Scientist: The target is an 8.9 kDa family member from Rhipicephalus: MTKFRTYLVVLITATLFLAELSWQATPYKKGKCYFKGKFYEPGEKIYTKPCSIWSCIKTSSTHSYVFGKTCPLPAIRPGCKLSPTKEGIFPKCCPDILCP

The starting antibody Fv, numbered sequentially along each chain, is: VH: EVQLVESGGGLVQPGRSLRLSCTTSGFTFSDAFMSWFRQAPGKGLEWVGFITSFDNDDTAEYAAFVKGRFTISRDDSRSIAYLQMTSLKPEDTAVYYCSRVELEGFLHLYWGQGTLVTVSS VL: DILMTQTPLSLSVTPGQPASISCKSSQSLLLGLGRNGLYWYLQKPGQSPQLLIYEASNRVSGVPERFSGSGSGTDFTLKIRRVEAEDVGVYYCMQQLFFPLTFGQGTKVEIK

Folding the sequences together gives this model.
């Protein structure tokens, strides 16, 4: 009984400590990108909603960073409007500019 | 000491071409990413693009307004970054800056003094 | 393109007074775990831009403690606790999460 409760308290405190360390620092693996809970290799493409693409770019032997792109949205002239987001992935999902 | 010096600016007619140079020293150029920025007289800053290192196949990214007209390149043997501009428009009139990207954190800590490009008849 | 909106566009400050500059982005700049792809620059008269704050809240080495950055997601603030004469210039926010990299319009800070 007593030994079991001692092990449980140690496990809980160790888990909480590790969680706090994780929150204080960006997750890291040498030469990889971290994005939304996952690690990616340089050169990988990640597609997300709404209609966006993310690229993992190697910046050194030890670091890589993720950069995003969204659909281009130029100034919309009076009388024009955007379609809804289309089916597919970036850039095919980008809205059309609908003018009379 | 890290140094960046832009050159090649001047007065040019619309539709013409111009190549800017960013001459560097005081760091390992071949490992660095290089960015170009511009600033029209009396206006705000604008990102033009950047070029990666040889280990990244010298790939480049551009702002939408310059893609297709401008090309960023590098000569690692001479430690020079270039901005080749073609089909120049009056709207391209600006001071052009190069900047070294600090790879730990992707920071633009070091900037040149700028070179003025004036596109006018 | 990510639109960056600064307010005010101009600020006239008595020496020793605080100053505050707002920057809003058209999309979240959150990278995760409290990090944001938001950067603050100062361009002093006749000089090249210099980076002051990276990832919303971190001062570049050598930047005075009177400068502080805060905010997350789409809303960010640069504060100068006590403005000094050397702080005169144009302040820009920049996002560096989405290509193309984009700046706010700038906030001109003057001493009155």
């Amino acid at each position: 009984m007593t030994k079991f409760r001692t092990y449980l308290v140690v496990l809980i405190t160790a888990t909480l400590f590790l969680a706090e360390l994780s929150w204080q620092a960006t997750p890291y693996k040498k030469g990889k990108c971290y994005f939304k809970g996952k690690f990616y290799e340089p050169g990988e493409k990640i597609y997300t909603k709404p209609c966006s693409i993310w690229s993992c770019i190697k910046t050194s032997s030890t670091h890589s960073y993720v950069f995003g792109k969204t659909c281009p949205l130029p100034a919309i002239r009076p009388g024009c409007k955007l379609s809804p987001t289309k089916e597919g992935i970036f850039p095919k999902c980008c809205p059309d500019i609908l003018c009379p | 000491e890290v140094q960046l010096v832009e050159s090649g600016g001047g007065l040019v007619q619309p539709g013409r071409s111009l190549r800017l140079s960013c001459t560097t020293s005081g760091f390992t150029f071949s490992d660095a990413f290089m960015s170009w920025f511009r600033q029209a007289p009396g206006k705000g800053l604008e990102w033009v693009g950047f070029i990666t290192s040889f280990d990244n196949d010298d790939t480049a990214e551009y702002a939408a307004f310059v893609k297709g007209r401008f090309t960023i390149s590098r000569d690692d043997s001479r430690s020079i970054a270039y901005l080749q501009m073609t089909s120049l428009k009056p709207e391209d009139t600006a001071v052009y800056y190069c900047s070294r990207v600090e790879l730990e954190g992707f920071l633009h800590l070091y900037w040149g003094q700028g070179t003025l490009v004036t596109v006018s008849s | 393109d990510i639109l960056m909106t600064q307010t005010p566009l101009s600020l006239s400050v008595t020496p020793g007074q605080p100053a505050s500059i707002s920057c809003k982005s058209s999309q979240s700049l959150l990278l995760g775990l409290g990090r944001n792809g938001l950067y603050w620059y100062l361009q002093k008269p006749g000089q090249s831009p210099q980076l002051l704050i990276y990832e919303a809240s971190n001062r570049v080495s050598g930047v005075p403690e009177r400068f502080s950055g805060s905010g997350s997601g789409t809303d960010f603030t640069l504060k100068i606790r006590r403005v000094e004469a050397e702080d005169v210039g144009v302040y820009y926010c920049m996002q560096q999460l989405f290509f193309p990299l984009t700046f706010g319009q700038g906030t001109k800070v003057e001493i009155k």

Colleague: Every structure and binding outcome here is computed, not measured.

Scientist: Is predicted binding preserved, improved, or reduced following light F99I?

Colleague: Improved, so this becomes the parent sequence. In CDR-L3, Ile99 gives up target Ile57 but still rests against Phe67 and Lys69 and keeps its backbone hydrogen bond with Gly68. Heavy Phe50 now reaches target Phe67, so the smaller side chain may let its neighbours settle closer.

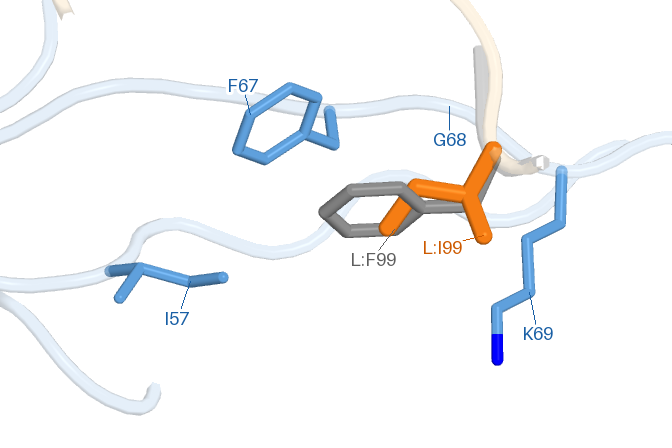
Light F99I beside target Ile57, Phe67, Gly68 and Lys69, with the old side chain gray, the new orange and the target blue. Each close-up shows one of several predicted models, with close polar atoms joined by dashes; a bond that most other predictions lack is treated as absent in the text.

Scientist: Does light G34D+F98I+L101F reduce binding?

Colleague: No, predicted binding increases, and all three carry forward. Light Phe101 packs against target Phe67, which leucine only grazed, plausibly thanks to its broader ring. Light Ile98 retains target Trp54 and Thr70, while light Asp34 has no lasting contact. Their separate contributions are unresolved.

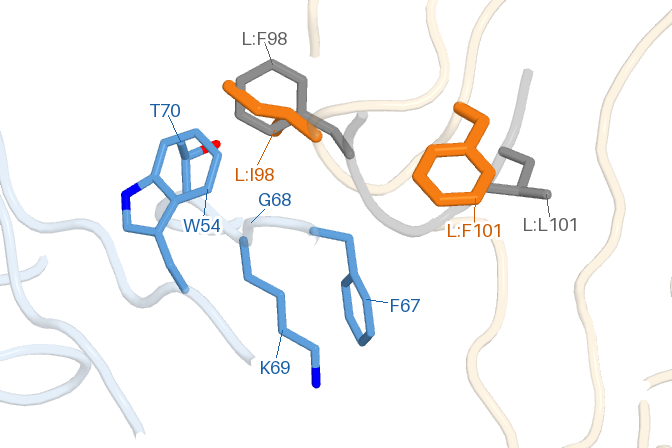
Light F98I+L101F with target Trp54, Phe67 and Thr70.

Scientist: Would one expect heavy D58N + light L33P+L97F to bind less well than the parent sequence?

Colleague: Yes, weaker binding is predicted, so the parent sequence stays. Light Phe97 keeps leucine's contacts, light Pro33 meets target Tyr34, and heavy Asn58 has no partner. However, light Leu31 loses target Phe35 and Lys36, and light Ile99 loses target Lys69, suggesting that the loops shift unfavorably.

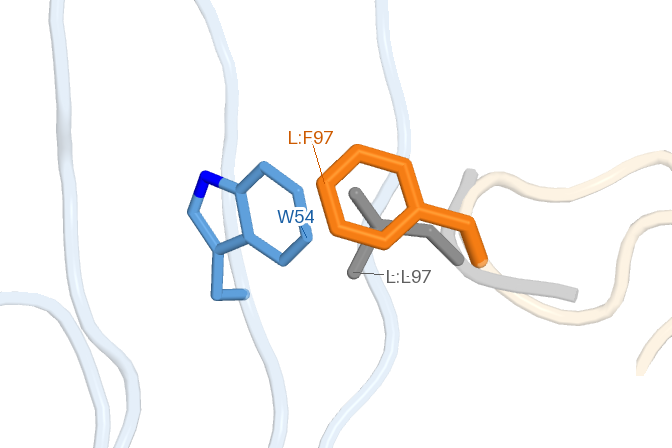
Light L97F beside target Trp54.

Scientist: Is binding preserved, improved, or reduced by heavy F106L + light Y39K+Q96F+L97V?

Colleague: Reduced, in the prediction, and the variant is dropped. Light Phe96 lies against target Tyr65 but cannot make glutamine's side-chain hydrogen bond to it, a possible cost. Light Lys39 loses a faint touch there too, while heavy Leu106 still reaches Tyr65 and light Val97 keeps target Trp54.

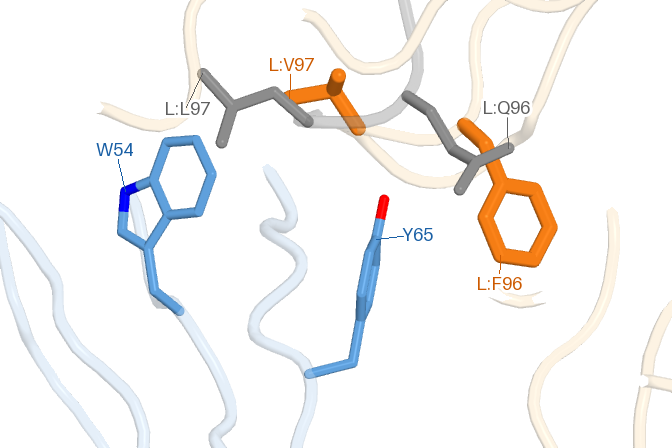
Light Q96F+L97V with target Trp54 and Tyr65.

Scientist: Does heavy G105R + light L33P+G37F reduce binding?

Colleague: No, it increases modelled binding and becomes the parent sequence. In CDR-L1, Pro33 settles on target Gln24, Ala25 and Thr26, and light Phe37 adds a ring against target Tyr65. Light Asp34 now hydrogen-bonds to target Thr26, so the loop may be better placed as a whole. Heavy Arg105 only skims target Tyr65.

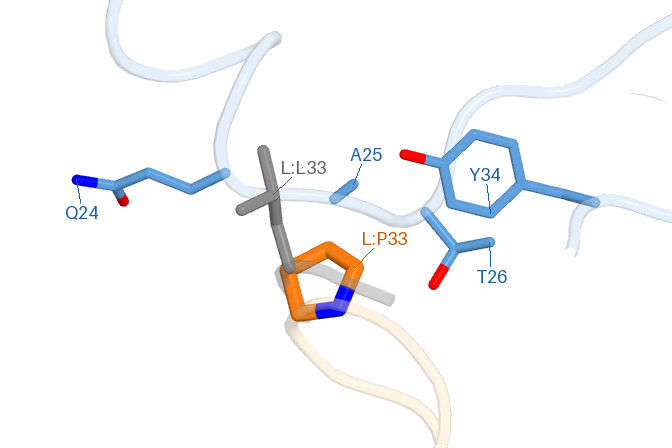
Light L33P with target Gln24, Ala25, Thr26 and Tyr34.

Scientist: Would one expect heavy F50I+F106M + light P33Y to bind less well?

Colleague: Yes, weaker binding is expected, and none is kept. Heavy Ile50 loses the ring's contacts with target Ile57 and Phe67, perhaps lacking the reach. Light Tyr33 exchanges proline's packing for target Pro27 and a hydrogen bond to Thr26. Heavy Met106 keeps target Tyr65 and adds Thr59.

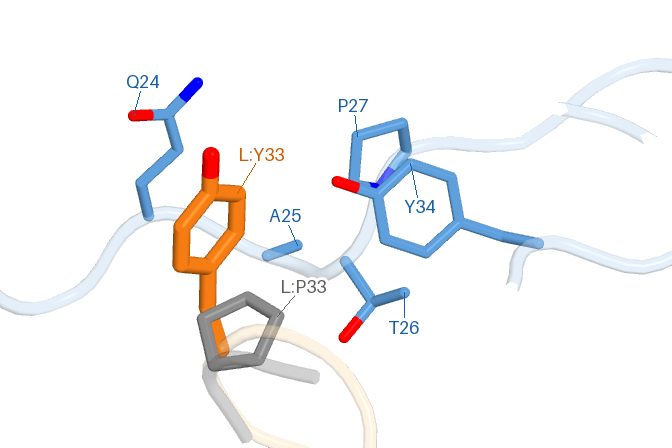
Light P33Y with target Gln24, Ala25, Thr26 and Pro27.

Scientist: Is binding preserved, improved, or reduced following heavy D58N alone?

Colleague: Preserved, as computed, leaving the parent sequence unchanged. Neither side chain at this CDR-H2 position steadily touches the target, so its charge seems unimportant.

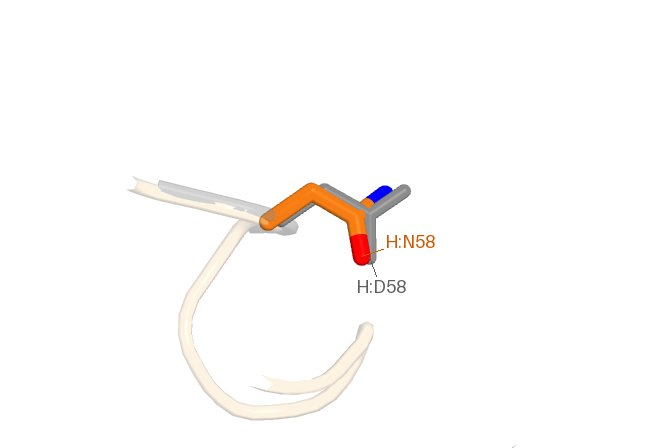
Heavy D58N, with no target residue near enough to draw.

Scientist: Does heavy F33I+F54Y+D57S+E104N reduce binding?

Colleague: No, predicted binding rises, giving a new parent sequence. In CDR-H3, glutamate merely leaned on target His63, whereas Asn104 also hydrogen-bonds to it and to target Ser60. A short amide may suit this polar patch, though no variant isolates it. Heavy Ile33 keeps target Thr59 but loses Ile57, and heavy Tyr54 and Ser57 make no lasting contact.

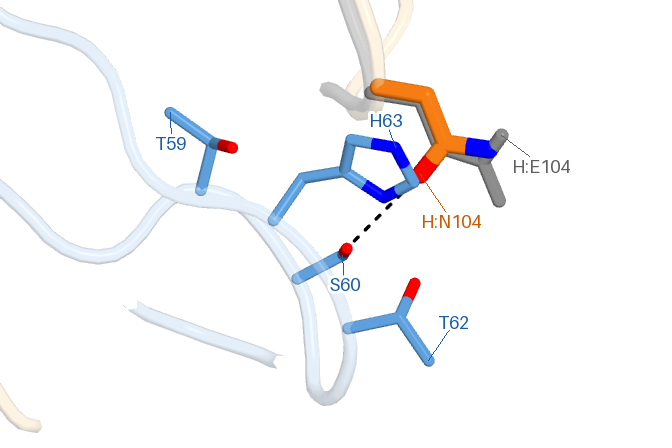
Heavy E104N with target Thr59, Ser60, Thr62 and His63.

Scientist: Would one expect the heavy N104L + light I98F+I99T variant to bind less well?

Colleague: Yes, a loss is predicted, so the parent sequence stands. Heavy Leu104 cannot make asparagine's hydrogen bonds, and light Thr99 no longer packs against target Lys69. Light Phe98 picks up that lysine, apparently without compensating.

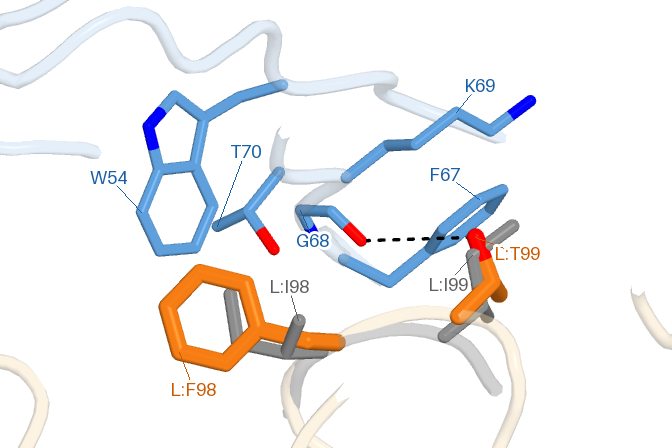
Light I98F+I99T with target Trp54, Phe67 and Lys69.

Scientist: Is binding preserved, improved, or reduced after heavy D31W+N56H + light P33V+F37W?

Colleague: Greatly reduced, by prediction, and the variant is discarded. In the parent sequence, heavy Asp31 grazes target Thr59, heavy Asn56 hydrogen-bonds to the target Lys58 backbone, and light Pro33 and Phe37 meet target Thr26 and Tyr65. Two tryptophans might crowd the interface, but the variant cannot be reliably placed, so contacts offer no explanation.

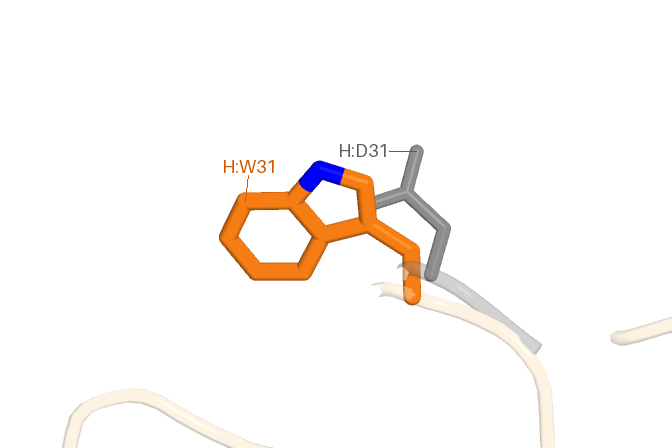
Heavy D31W laid onto the parent sequence's pose, with no target residue near enough to draw.

Scientist: Does heavy T52S+S53T + light Y39T reduce binding?

Colleague: No, predicted binding holds, though the parent sequence is retained. Heavy Ser52 loses threonine's packing against target Ile57, while heavy Thr53 and light Thr39 lose glancing contacts with target Lys58 and Tyr65. These contacts appear peripheral.

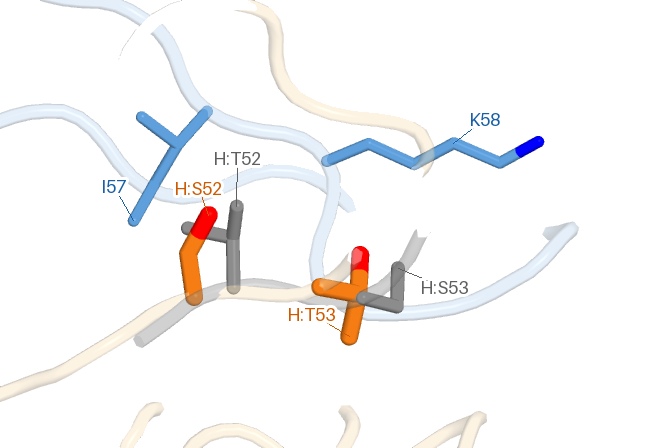
Heavy T52S+S53T with target Ile57 and Lys58.

Scientist: Would one expect heavy D31N to bind less well than the parent sequence?

Colleague: No, comparable binding is expected, and it is not adopted. This CDR-H1 aspartate only brushes target Thr59, and asparagine finds no steady partner, so little seems at stake.

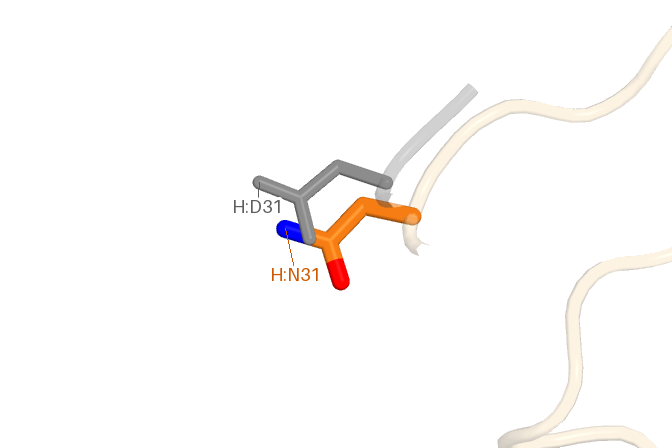
Heavy D31N, with no target residue near enough to draw.

Scientist: Is binding preserved, improved, or reduced with heavy N104E + light P33L+D34G+I99F?

Colleague: Reduced, in the model, so these reversions are dropped. Heavy Glu104 forfeits the hydrogen bonds to target Ser60 and His63, and light Gly34 those to target Thr26, although light Leu33 packs more widely. Light Phe99 regains target Ile57 while heavy Phe50 loses target Ile57 and Phe67, suggesting that the two binder rings compete for space.

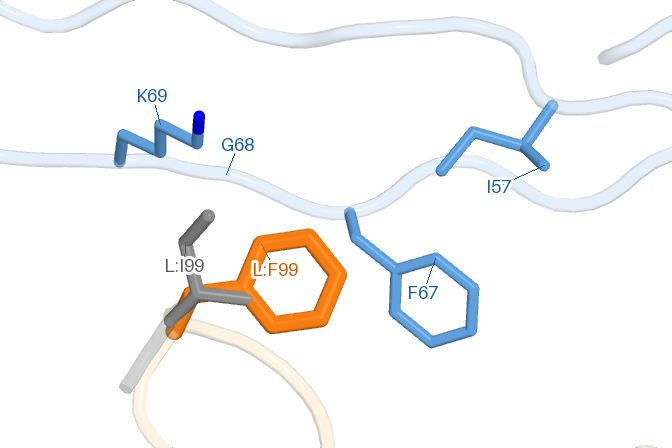
Light I99F with target Ile57, Phe67, Gly68 and Lys69.

Scientist: Does heavy D55W + light P33Q+I98F reduce binding?

Colleague: Yes, predicted binding falls sharply, and the parent sequence stays. Tryptophan cannot form heavy Asp55's salt bridge with target Lys58, and the light mutations replace residues resting on target Thr26 and Trp54. With no trustworthy model of this complex, the cause remains uncertain.

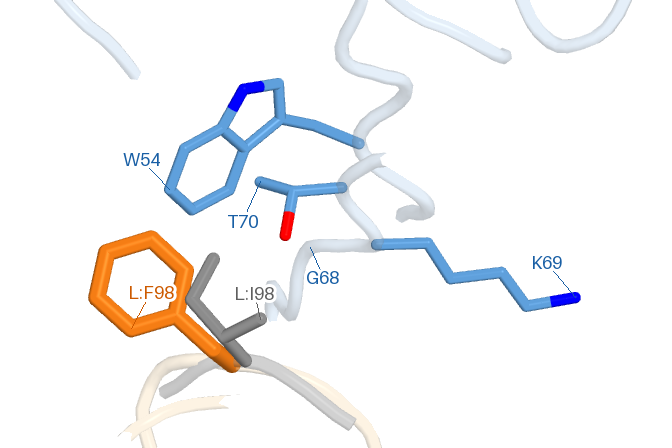
Light I98F laid onto the parent sequence's pose, with target Trp54, Gly68, Lys69 and Thr70.

Scientist: Would one expect heavy L103T+F106V + light D34Y+I98V to bind less well?

Colleague: Yes, weaker binding is predicted, and nothing carries forward. Heavy Thr103 loses its backbone hydrogen bond to target Thr59, heavy Val106 lets go of target Ile57, Thr59 and Tyr65, and light Val98 loses target Trp54 and Thr70. Smaller side chains probably leave gaps. Light Tyr34 trades target Ala25 and Thr26 for Trp23 and Gln24.

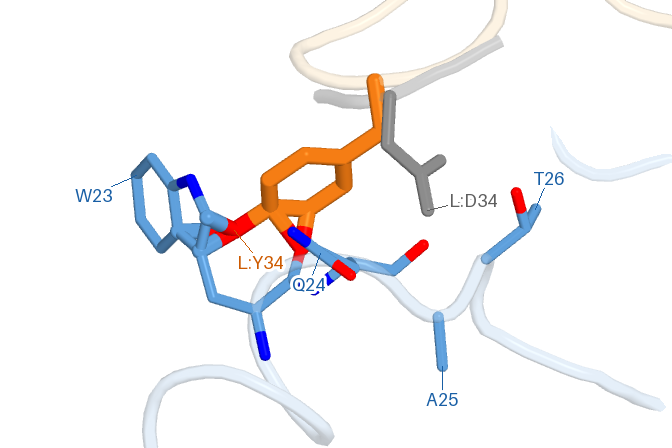
Light D34Y with target Trp23, Gln24, Ala25 and Thr26.

Scientist: Is binding preserved, improved, or reduced following heavy F50L+N56I+D58N + light Q96L?

Colleague: Reduced, as computed, so it is set aside. Heavy Leu50 loses target Ile57 and Phe67, heavy Ile56 loses target Lys58, and light Leu96 keeps only its backbone hydrogen bond to target Tyr65. Since heavy D58N alone is neutral, the lost ring and amides are likelier causes.

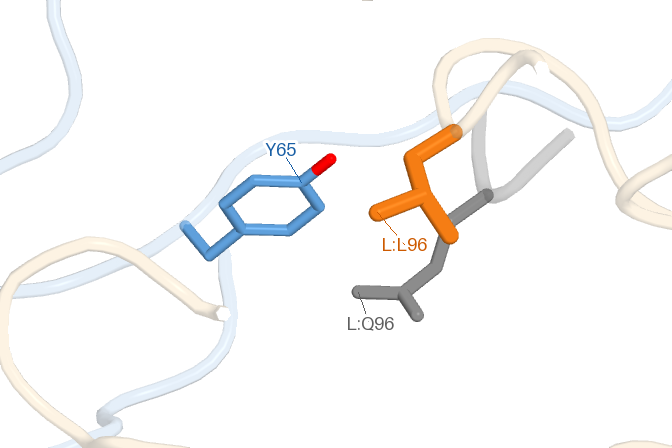
Light Q96L beside target Tyr65.

Scientist: Which design is best overall?

Colleague: Heavy F33I+F54Y+D57S+E104N+G105R + light L33P+G34D+G37F+F98I+F99I+L101F has a confidently modelled interface and is predicted to bind far better than the start. Its sequence is: VH: EVQLVESGGGLVQPGRSLRLSCTTSGFTFSDAIMSWFRQAPGKGLEWVGFITSYDNSDTAEYAAFVKGRFTISRDDSRSIAYLQMTSLKPEDTAVYYCSRVELNRFLHLYWGQGTLVTVSS VL: DILMTQTPLSLSVTPGQPASISCKSSQSLLLGPDRNFLYWYLQKPGQSPQLLIYEASNRVSGVPERFSGSGSGTDFTLKIRRVEAEDVGVYYCMQQLIIPFTFGQGTKVEIK

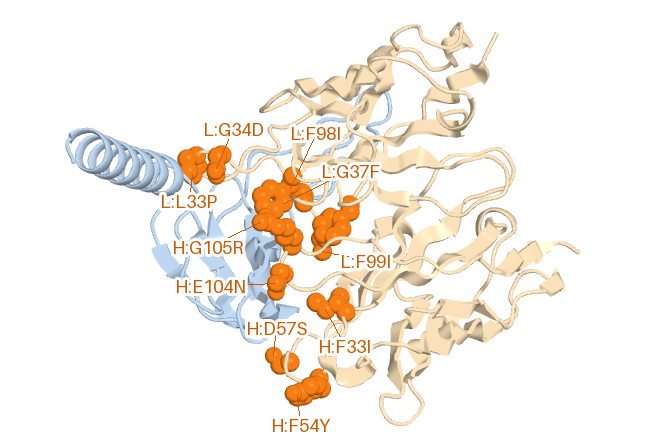
The final complex, target pale blue and binder pale orange, with side chains that differ from the start as orange spheres.

Scientist: What does this target want from a binder?

Colleague: The predictions favor hydrophobic cover over its strands. That means rings at heavy 50 and light 101 against target Phe67, and at heavy 106 and light 37 against target Tyr65. Aliphatic light Leu97, Ile98 and Ile99 suit the surface around target Trp54 and Gly68, anchored by backbone hydrogen bonds, while heavy Leu103 covers target Thr59 and Ser60.

Around that core, they favor matched polar groups: heavy Asp55 and Asn56 for target Lys58, heavy Glu61 for target Lys69, heavy Asn104 for target Ser60 and His63, light Gln96 for target Tyr65, and light Asp34, beside Pro33, for target Thr26.

They disfavor phenylalanine at light 99, shrinking heavy Phe50 or Phe106, and swapping hydrogen-bonding or salt-bridging side chains for hydrophobic ones. Only the preference at light 99 comes from a lone mutation; the rest are inferred from combined mutations and modelled contacts.